Mutating a minibinder against a metal-binding protein from Acidobacteriaceae

The starting design was a 93-residue helical minibinder that lay with its third helix across the strands and loops of a metal-binding protein from Acidobacteriaceae, possibly one domain of that protein. All structures and binding outcomes described here were predicted by computer, not measured.

Target sequence: MKNPLKTYTSPWEGRLILACQKCQKKLKGNDDLHALAKLAKTVKRYNKLHPTKTLEIVNVPCMDLCPKNGVAVCDPCNPLRLSILRSAEDIERLER

Starting design: GKEEEKEIIKDMIESYKEMLKELEELLKKYEKKAKSKNPKDRRIYSMVKNLISVLKYFIKEAENYKGKGKSIKEQIARYHYMHIFLLRIKALQ

A model of the two together, with the target as the first chain:
């Protein structure tokens, strides 16, 4: 009847989270928040421990929210909501 | 595969060029508001100007995509970033 929808295979399997790279670079050398300075790497290790609830962190430019001691993130499924990660514990809350 | 990735990149570039046109029209609208007394107008002008610069860079890298540099995942995430940021600019107006 109709032409099929033009579709593509998603290159990731978990939830996509956009993470501000500038926020992460500001946290270099912060001993208390070092897990947030390399968020994609930190989450990659976490995904190995929790394979059914994986996150795909991709670094992006500033999203016009620049916390001093945190990392701004956005789930594209909720595009008008930004969250600020302030600790490793907050990373676990993203998976929920 | 690689053929699907090339098609995704082609569609992204077409969309980026439409976004760039929209942003350049917004920049003209806000051009005289760079030093406005209204901080909301100054913020919108700054956001539009910065986003144009970022989008031009994203277009350049997408046009030169040969499987080197940023992965297809990162290219698609950049596309989502542009849409999200455009939505935020529209919501602020």

Along helix 3, binder K73 and I76 met target P11 and W12, A77 rested on target V58, and Y81 covered target V60 through M63. Binder I84 and L87 reached target P79. Helix 1 lay against target K6, Y8 and T9, and helix 2 touched target P61 and D64. Each mutant was compared with the parent sequence, meaning the best design up to that point.

The first mutant, I72->S with K73->L, scored below the parent sequence. I72 had only grazed target P11, while K73 had lain against target P11 and W12 and formed a salt bridge with target E56. The mutant could not be placed reliably, so the effects of losing a hydrophobic side chain and a charge could not be separated.

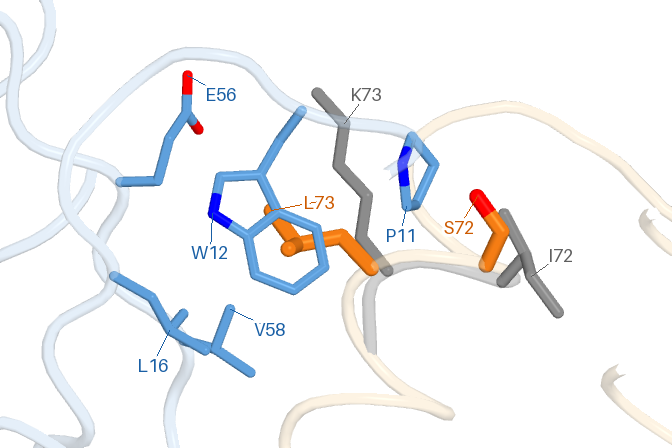
K73->L and I72->S near target P11, W12 and E56, with old side chains gray, new ones orange and target residues blue. Here and below, any dashes link polar atoms that lie close in one sampled model; a bond that most other predictions lack is treated as absent in the text.

F85->L was predicted to be beneficial and was carried forward. The phenylalanine had touched target M63 and D64; leucine kept only M63, and binder R88 gained a salt bridge to D64. An aliphatic side chain probably suited the methionine without crowding the charged aspartate.

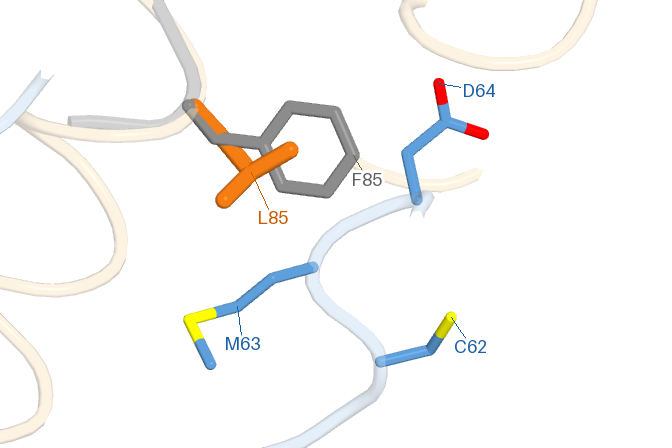
F85->L beside target M63 and D64.

I76->V with H80->F came out neutral and was not kept. Valine preserved the contacts with target P11 and W12, and phenylalanine reached beyond target P76 to W12 and L16. Binder R88, however, lost its bonds to target D64, which may have offset the added hydrophobic contact.

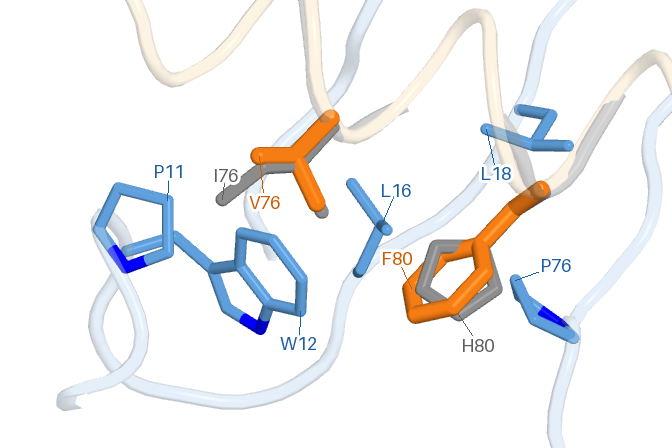
H80->F and I76->V near target P11, W12, L16 and P76.

A mutant combining R43->K, Y81->S and L85->F scored far below the parent sequence. No dependable complex emerged. R43 had paired with target D64, and Y81 had covered target V60 through M63 while hydrogen bonding to the C62 backbone. Serine is too short to span that surface, making it a likely cause, though position 85 had also reverted to the less favored phenylalanine.

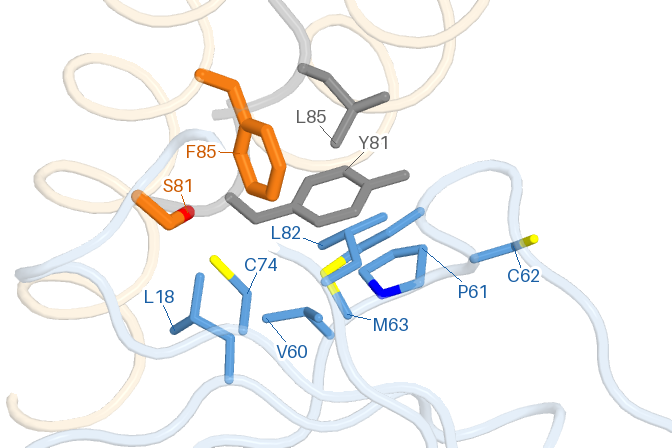
Y81->S and L85->F by target V60, P61, C62 and M63.

I8->M, E14->A and I84->V were together predicted to be beneficial, and all three entered the parent sequence. Methionine lay against target Y8 as isoleucine had, valine retained target C74 and P79, and position 14 made no lasting contact in either form. The contacts did not explain the gain.

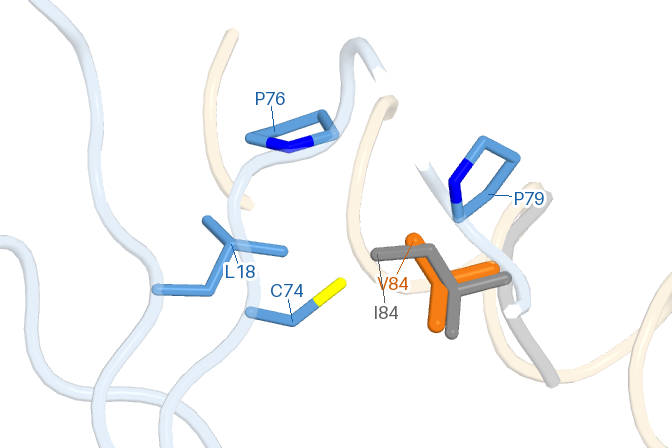
I84->V facing target C74, P76 and P79.

F58->Q with A77->Q was predicted to be strongly deleterious, and the binder's placement became uncertain. Binder F58 had rested on target P61, and A77 on the strand residues L16 and V58. Both mutations put a polar amide against nonpolar surface, and at 77 the longer side chain may also have lacked room.

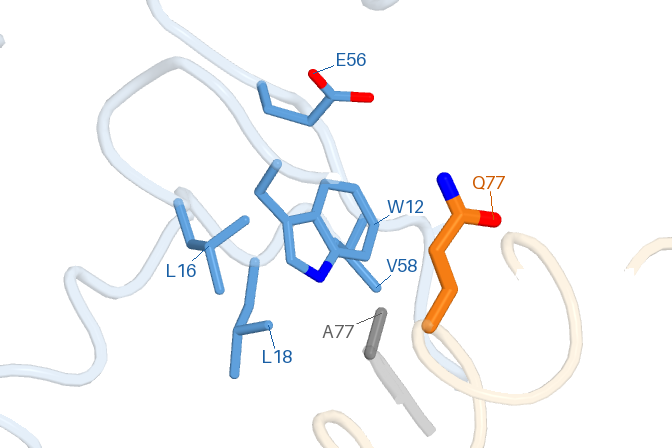
A77->Q near target W12, L16 and V58.

The mutant carrying E4->D, A77->E and L87->Y also scored far below the parent sequence. Again there was no trustworthy complex. E4 had touched target Y8 and hydrogen bonded to the T9 backbone, and L87 had covered target P79. Burying a carboxylate against target L16 and V58 would be costly, so A77->E was a plausible culprit, although it was not isolated.

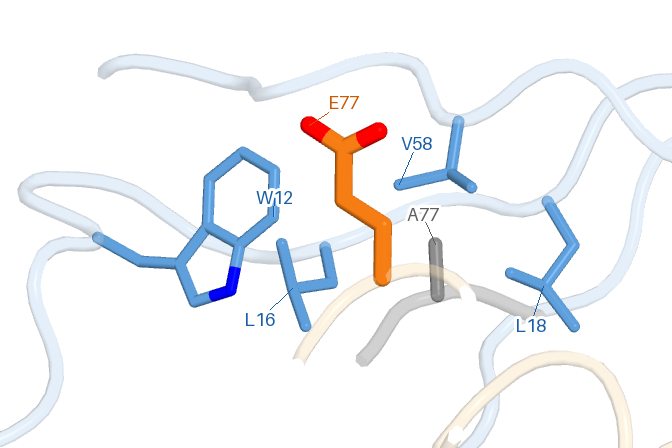
A77->E among target W12, L16, L18 and V58.

I72->L with L85->M scored above the parent sequence and replaced it. Neither residue at 72 touched the target consistently, and methionine met target M63 just as leucine had. Binder R88 even lost a hydrogen bond to the target D64 backbone. The flexible methionine may have fitted more comfortably, but the contacts gave no clear reason.

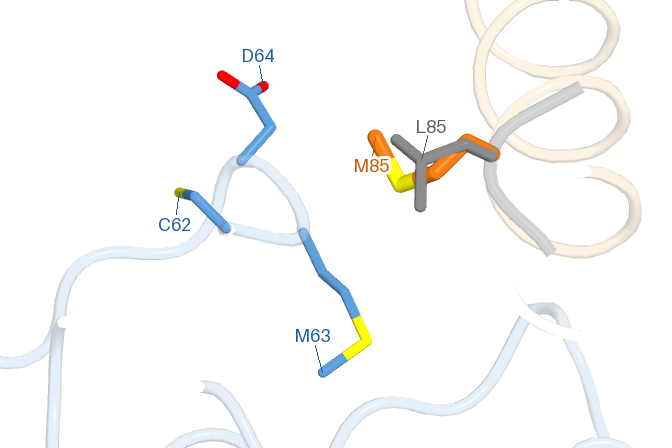
L85->M next to target M63 and D64.

K73->L alone was predicted to be neutral and was set aside. Leucine gave up target P11 and the salt bridge to E56, but lay against W12, E56 and V58, apparently an even trade. This suggested that I72->S had been the problem in the first mutant, though the parent sequence had changed since then.

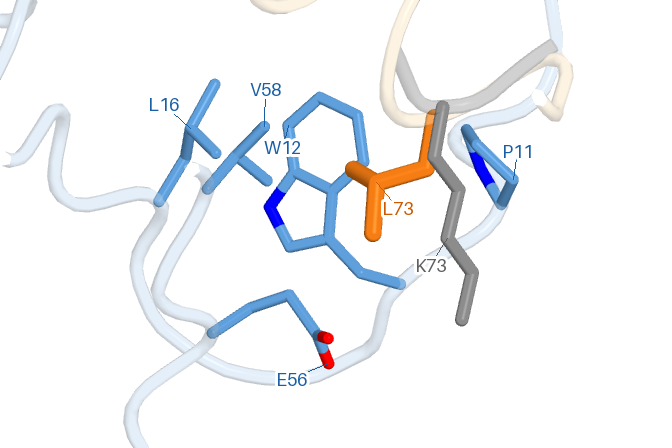
K73->L near target P11, W12, E56 and V58.

Combining K70->R, K73->L and H80->A left the predicted outcome essentially unchanged. Unlike the lysine, R70 engaged the target, through a salt bridge to E56 and a hydrogen bond to the I57 backbone. L73 again met target W12, E56 and V58, while A80 kept target P76 but lost L16. Gains and losses may have cancelled, and the parent sequence stayed.

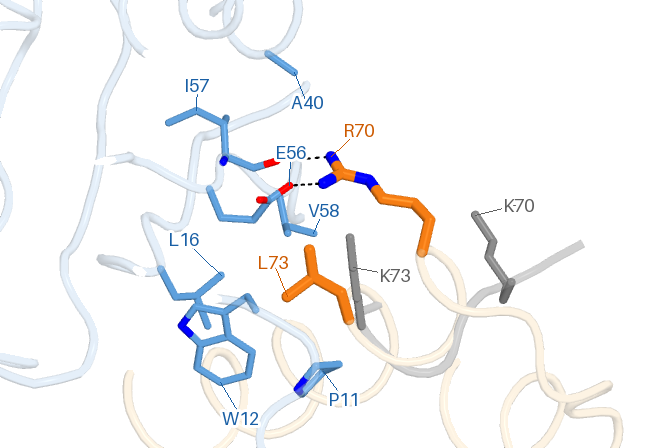
K73->L and K70->R near target W12, E56, I57 and V58.

K70->R by itself scored level with the parent sequence. This time the arginine found no stable partner, perhaps because binder K73 still occupied target E56.

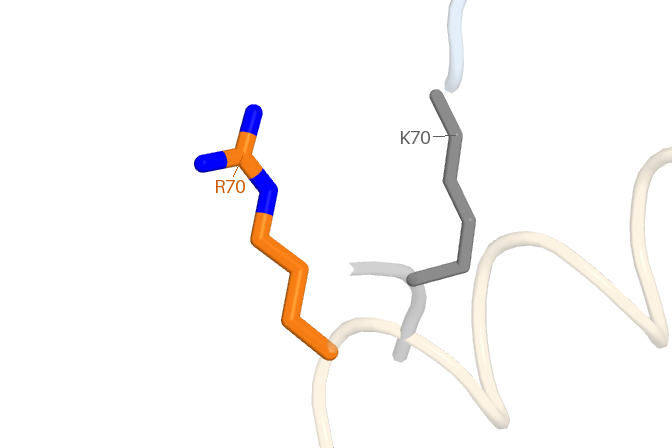
K70->R, with the old binder laid onto the new pose and no target residue close enough to draw.

K73->L, I76->V and L87->A together were predicted to be beneficial and became the parent sequence. L73 traded the salt bridge for nonpolar contact spanning target P11, W12, E56 and V58. V76 held target P11 and W12, A87 still touched target P79, and binder E4 gained a hydrogen bond to target T9. The smaller side chains may have let helix 3 settle more closely. K73->L had been neutral alone and I76->V neutral alongside H80->F, so the gain could have come from L87->A or from the combination.

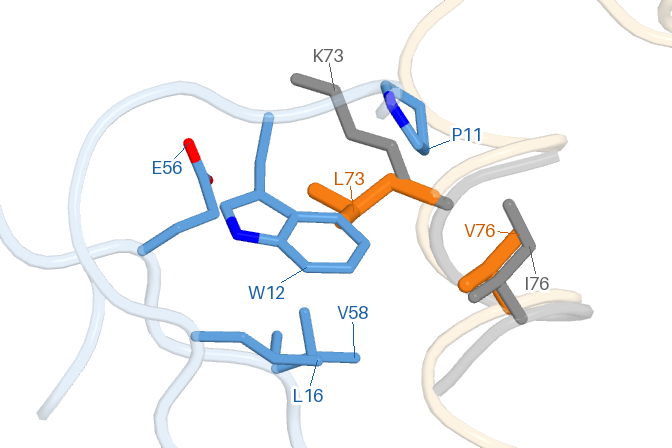
K73->L and I76->V against target P11, W12 and V58.

D41->Y, S46->R and K90->R made a mutant predicted to be neutral, which was not retained. Positions 41 and 90 stayed clear of the target. R46 formed a new salt bridge with target D64, but binder R43 already paired with that aspartate, so a second arginine probably added little.

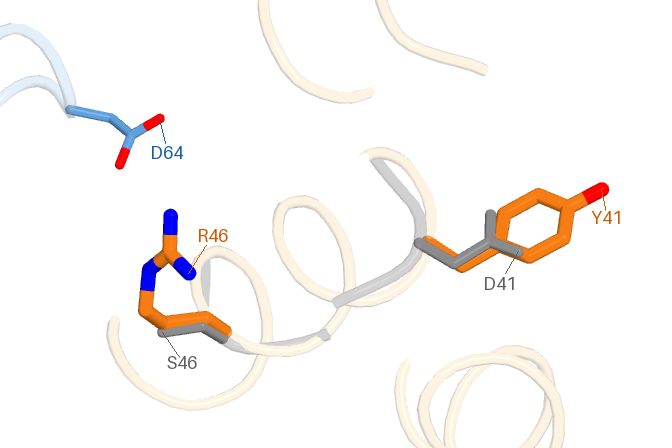
S46->R and D41->Y, with target D64.

With E74->R, Y81->Q and A87->G, the mutant scored far below the parent sequence and had no reliable position on the target. Binder E74 had merely brushed target V58, and A87 had touched target P79. Glutamine could hardly replace the tyrosine's flat ring over target V60, P61 and M63, while glycine tends to weaken helices. Both mutants lacking Y81 had fared badly, though each carried other mutations.

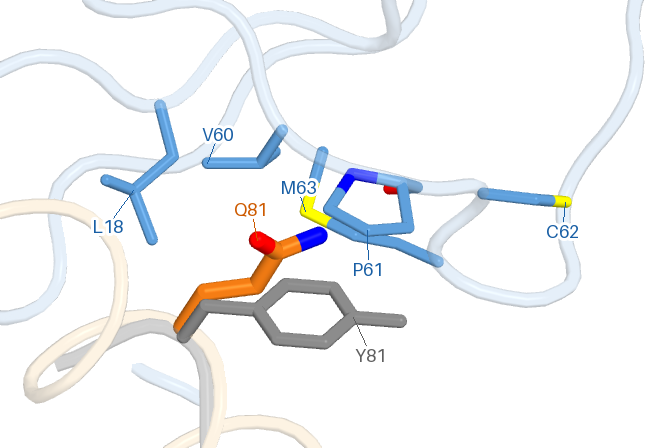
Y81->Q by target V60 through M63, with the mutant laid onto the earlier design's pose.

R43->H, L73->V and V84->W were predicted to be strongly deleterious as a set. Histidine kept a hydrogen bond to target D64 but not the salt bridge, and the shorter V73 no longer reached target V58. W84 lost target P76 while adding M63, L82 and a hydrogen bond to the P79 backbone. Meanwhile binder H80 lost target L16, A87 lost P79, and R88 lost the M63 backbone, suggesting that the large ring had shifted the helix.

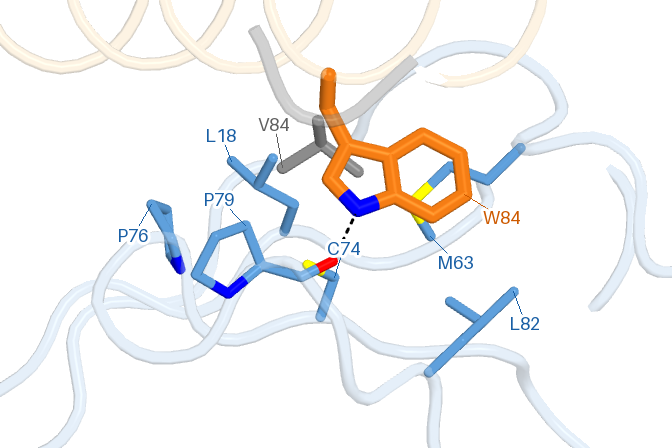
V84->W among target M63, C74, P76, P79 and L82.

E24->K was predicted to be neutral and was not adopted. This helix 1 position made no persistent target contact with either charge.

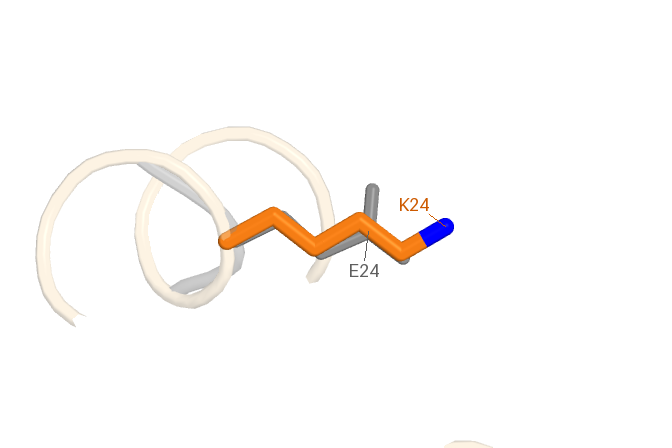
E24->K, with no target residue near enough to draw.

A87->W with R88->V scored far below the parent sequence. Tryptophan added target L80 to the P79 contact. Valine, which only skimmed target P79 and L80, lost the arginine's contact with L82 and its hydrogen bond to the M63 backbone. That loss, excess bulk at 87, or both could account for the drop.

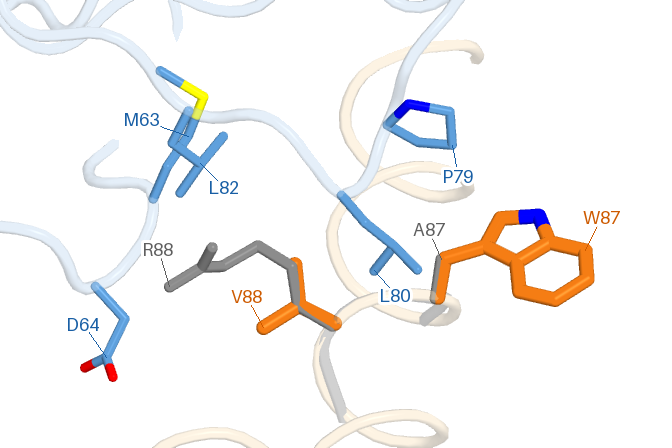
R88->V and A87->W near target M63, P79, L80 and L82.

The best design was therefore the parent sequence established by K73->L, I76->V and L87->A. It also carried I8->M, E14->A, I72->L, I84->V and methionine in place of F85. It scored far above the starting design, with a confidently modelled interface.

Final design: GKEEEKEMIKDMIASYKEMLKELEELLKKYEKKAKSKNPKDRRIYSMVKNLISVLKYFIKEAENYKGKGKSLLEQVARYHYMHVMLARIKALQ

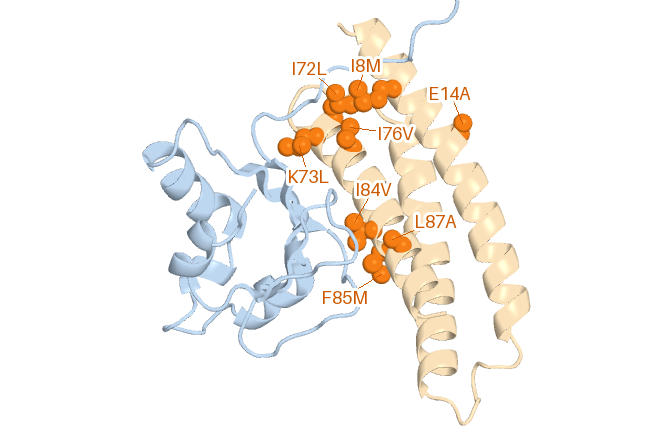
The final complex, with the target pale blue, the binder pale orange and side chains differing from the start as orange spheres.

For this target, the predictions favored a largely hydrophobic helix 3 with modest side chains around one aromatic residue, Y81, lying over target V60 to M63. They favored leucine at binder 72 and 73 and valine at 76 by target P11 and W12, alanine at 77 against target V58, valine at 84 and alanine at 87 by target P79, and methionine or leucine at 85 against target M63. Position 80 appeared tolerant. Around this core, the best design kept R43 on target D64, F58 on P61 and R88 on the M63 backbone, with E4, M8 and D11 holding the target's K6 to T9 loop.

The predictions disfavored long polar residues at 77, smaller polar residues at 81, large rings at 84 and 87, and loss of R43 or R88, although these were all tested alongside other mutations. New salt bridges from positions 46 and 70 brought no predicted gain.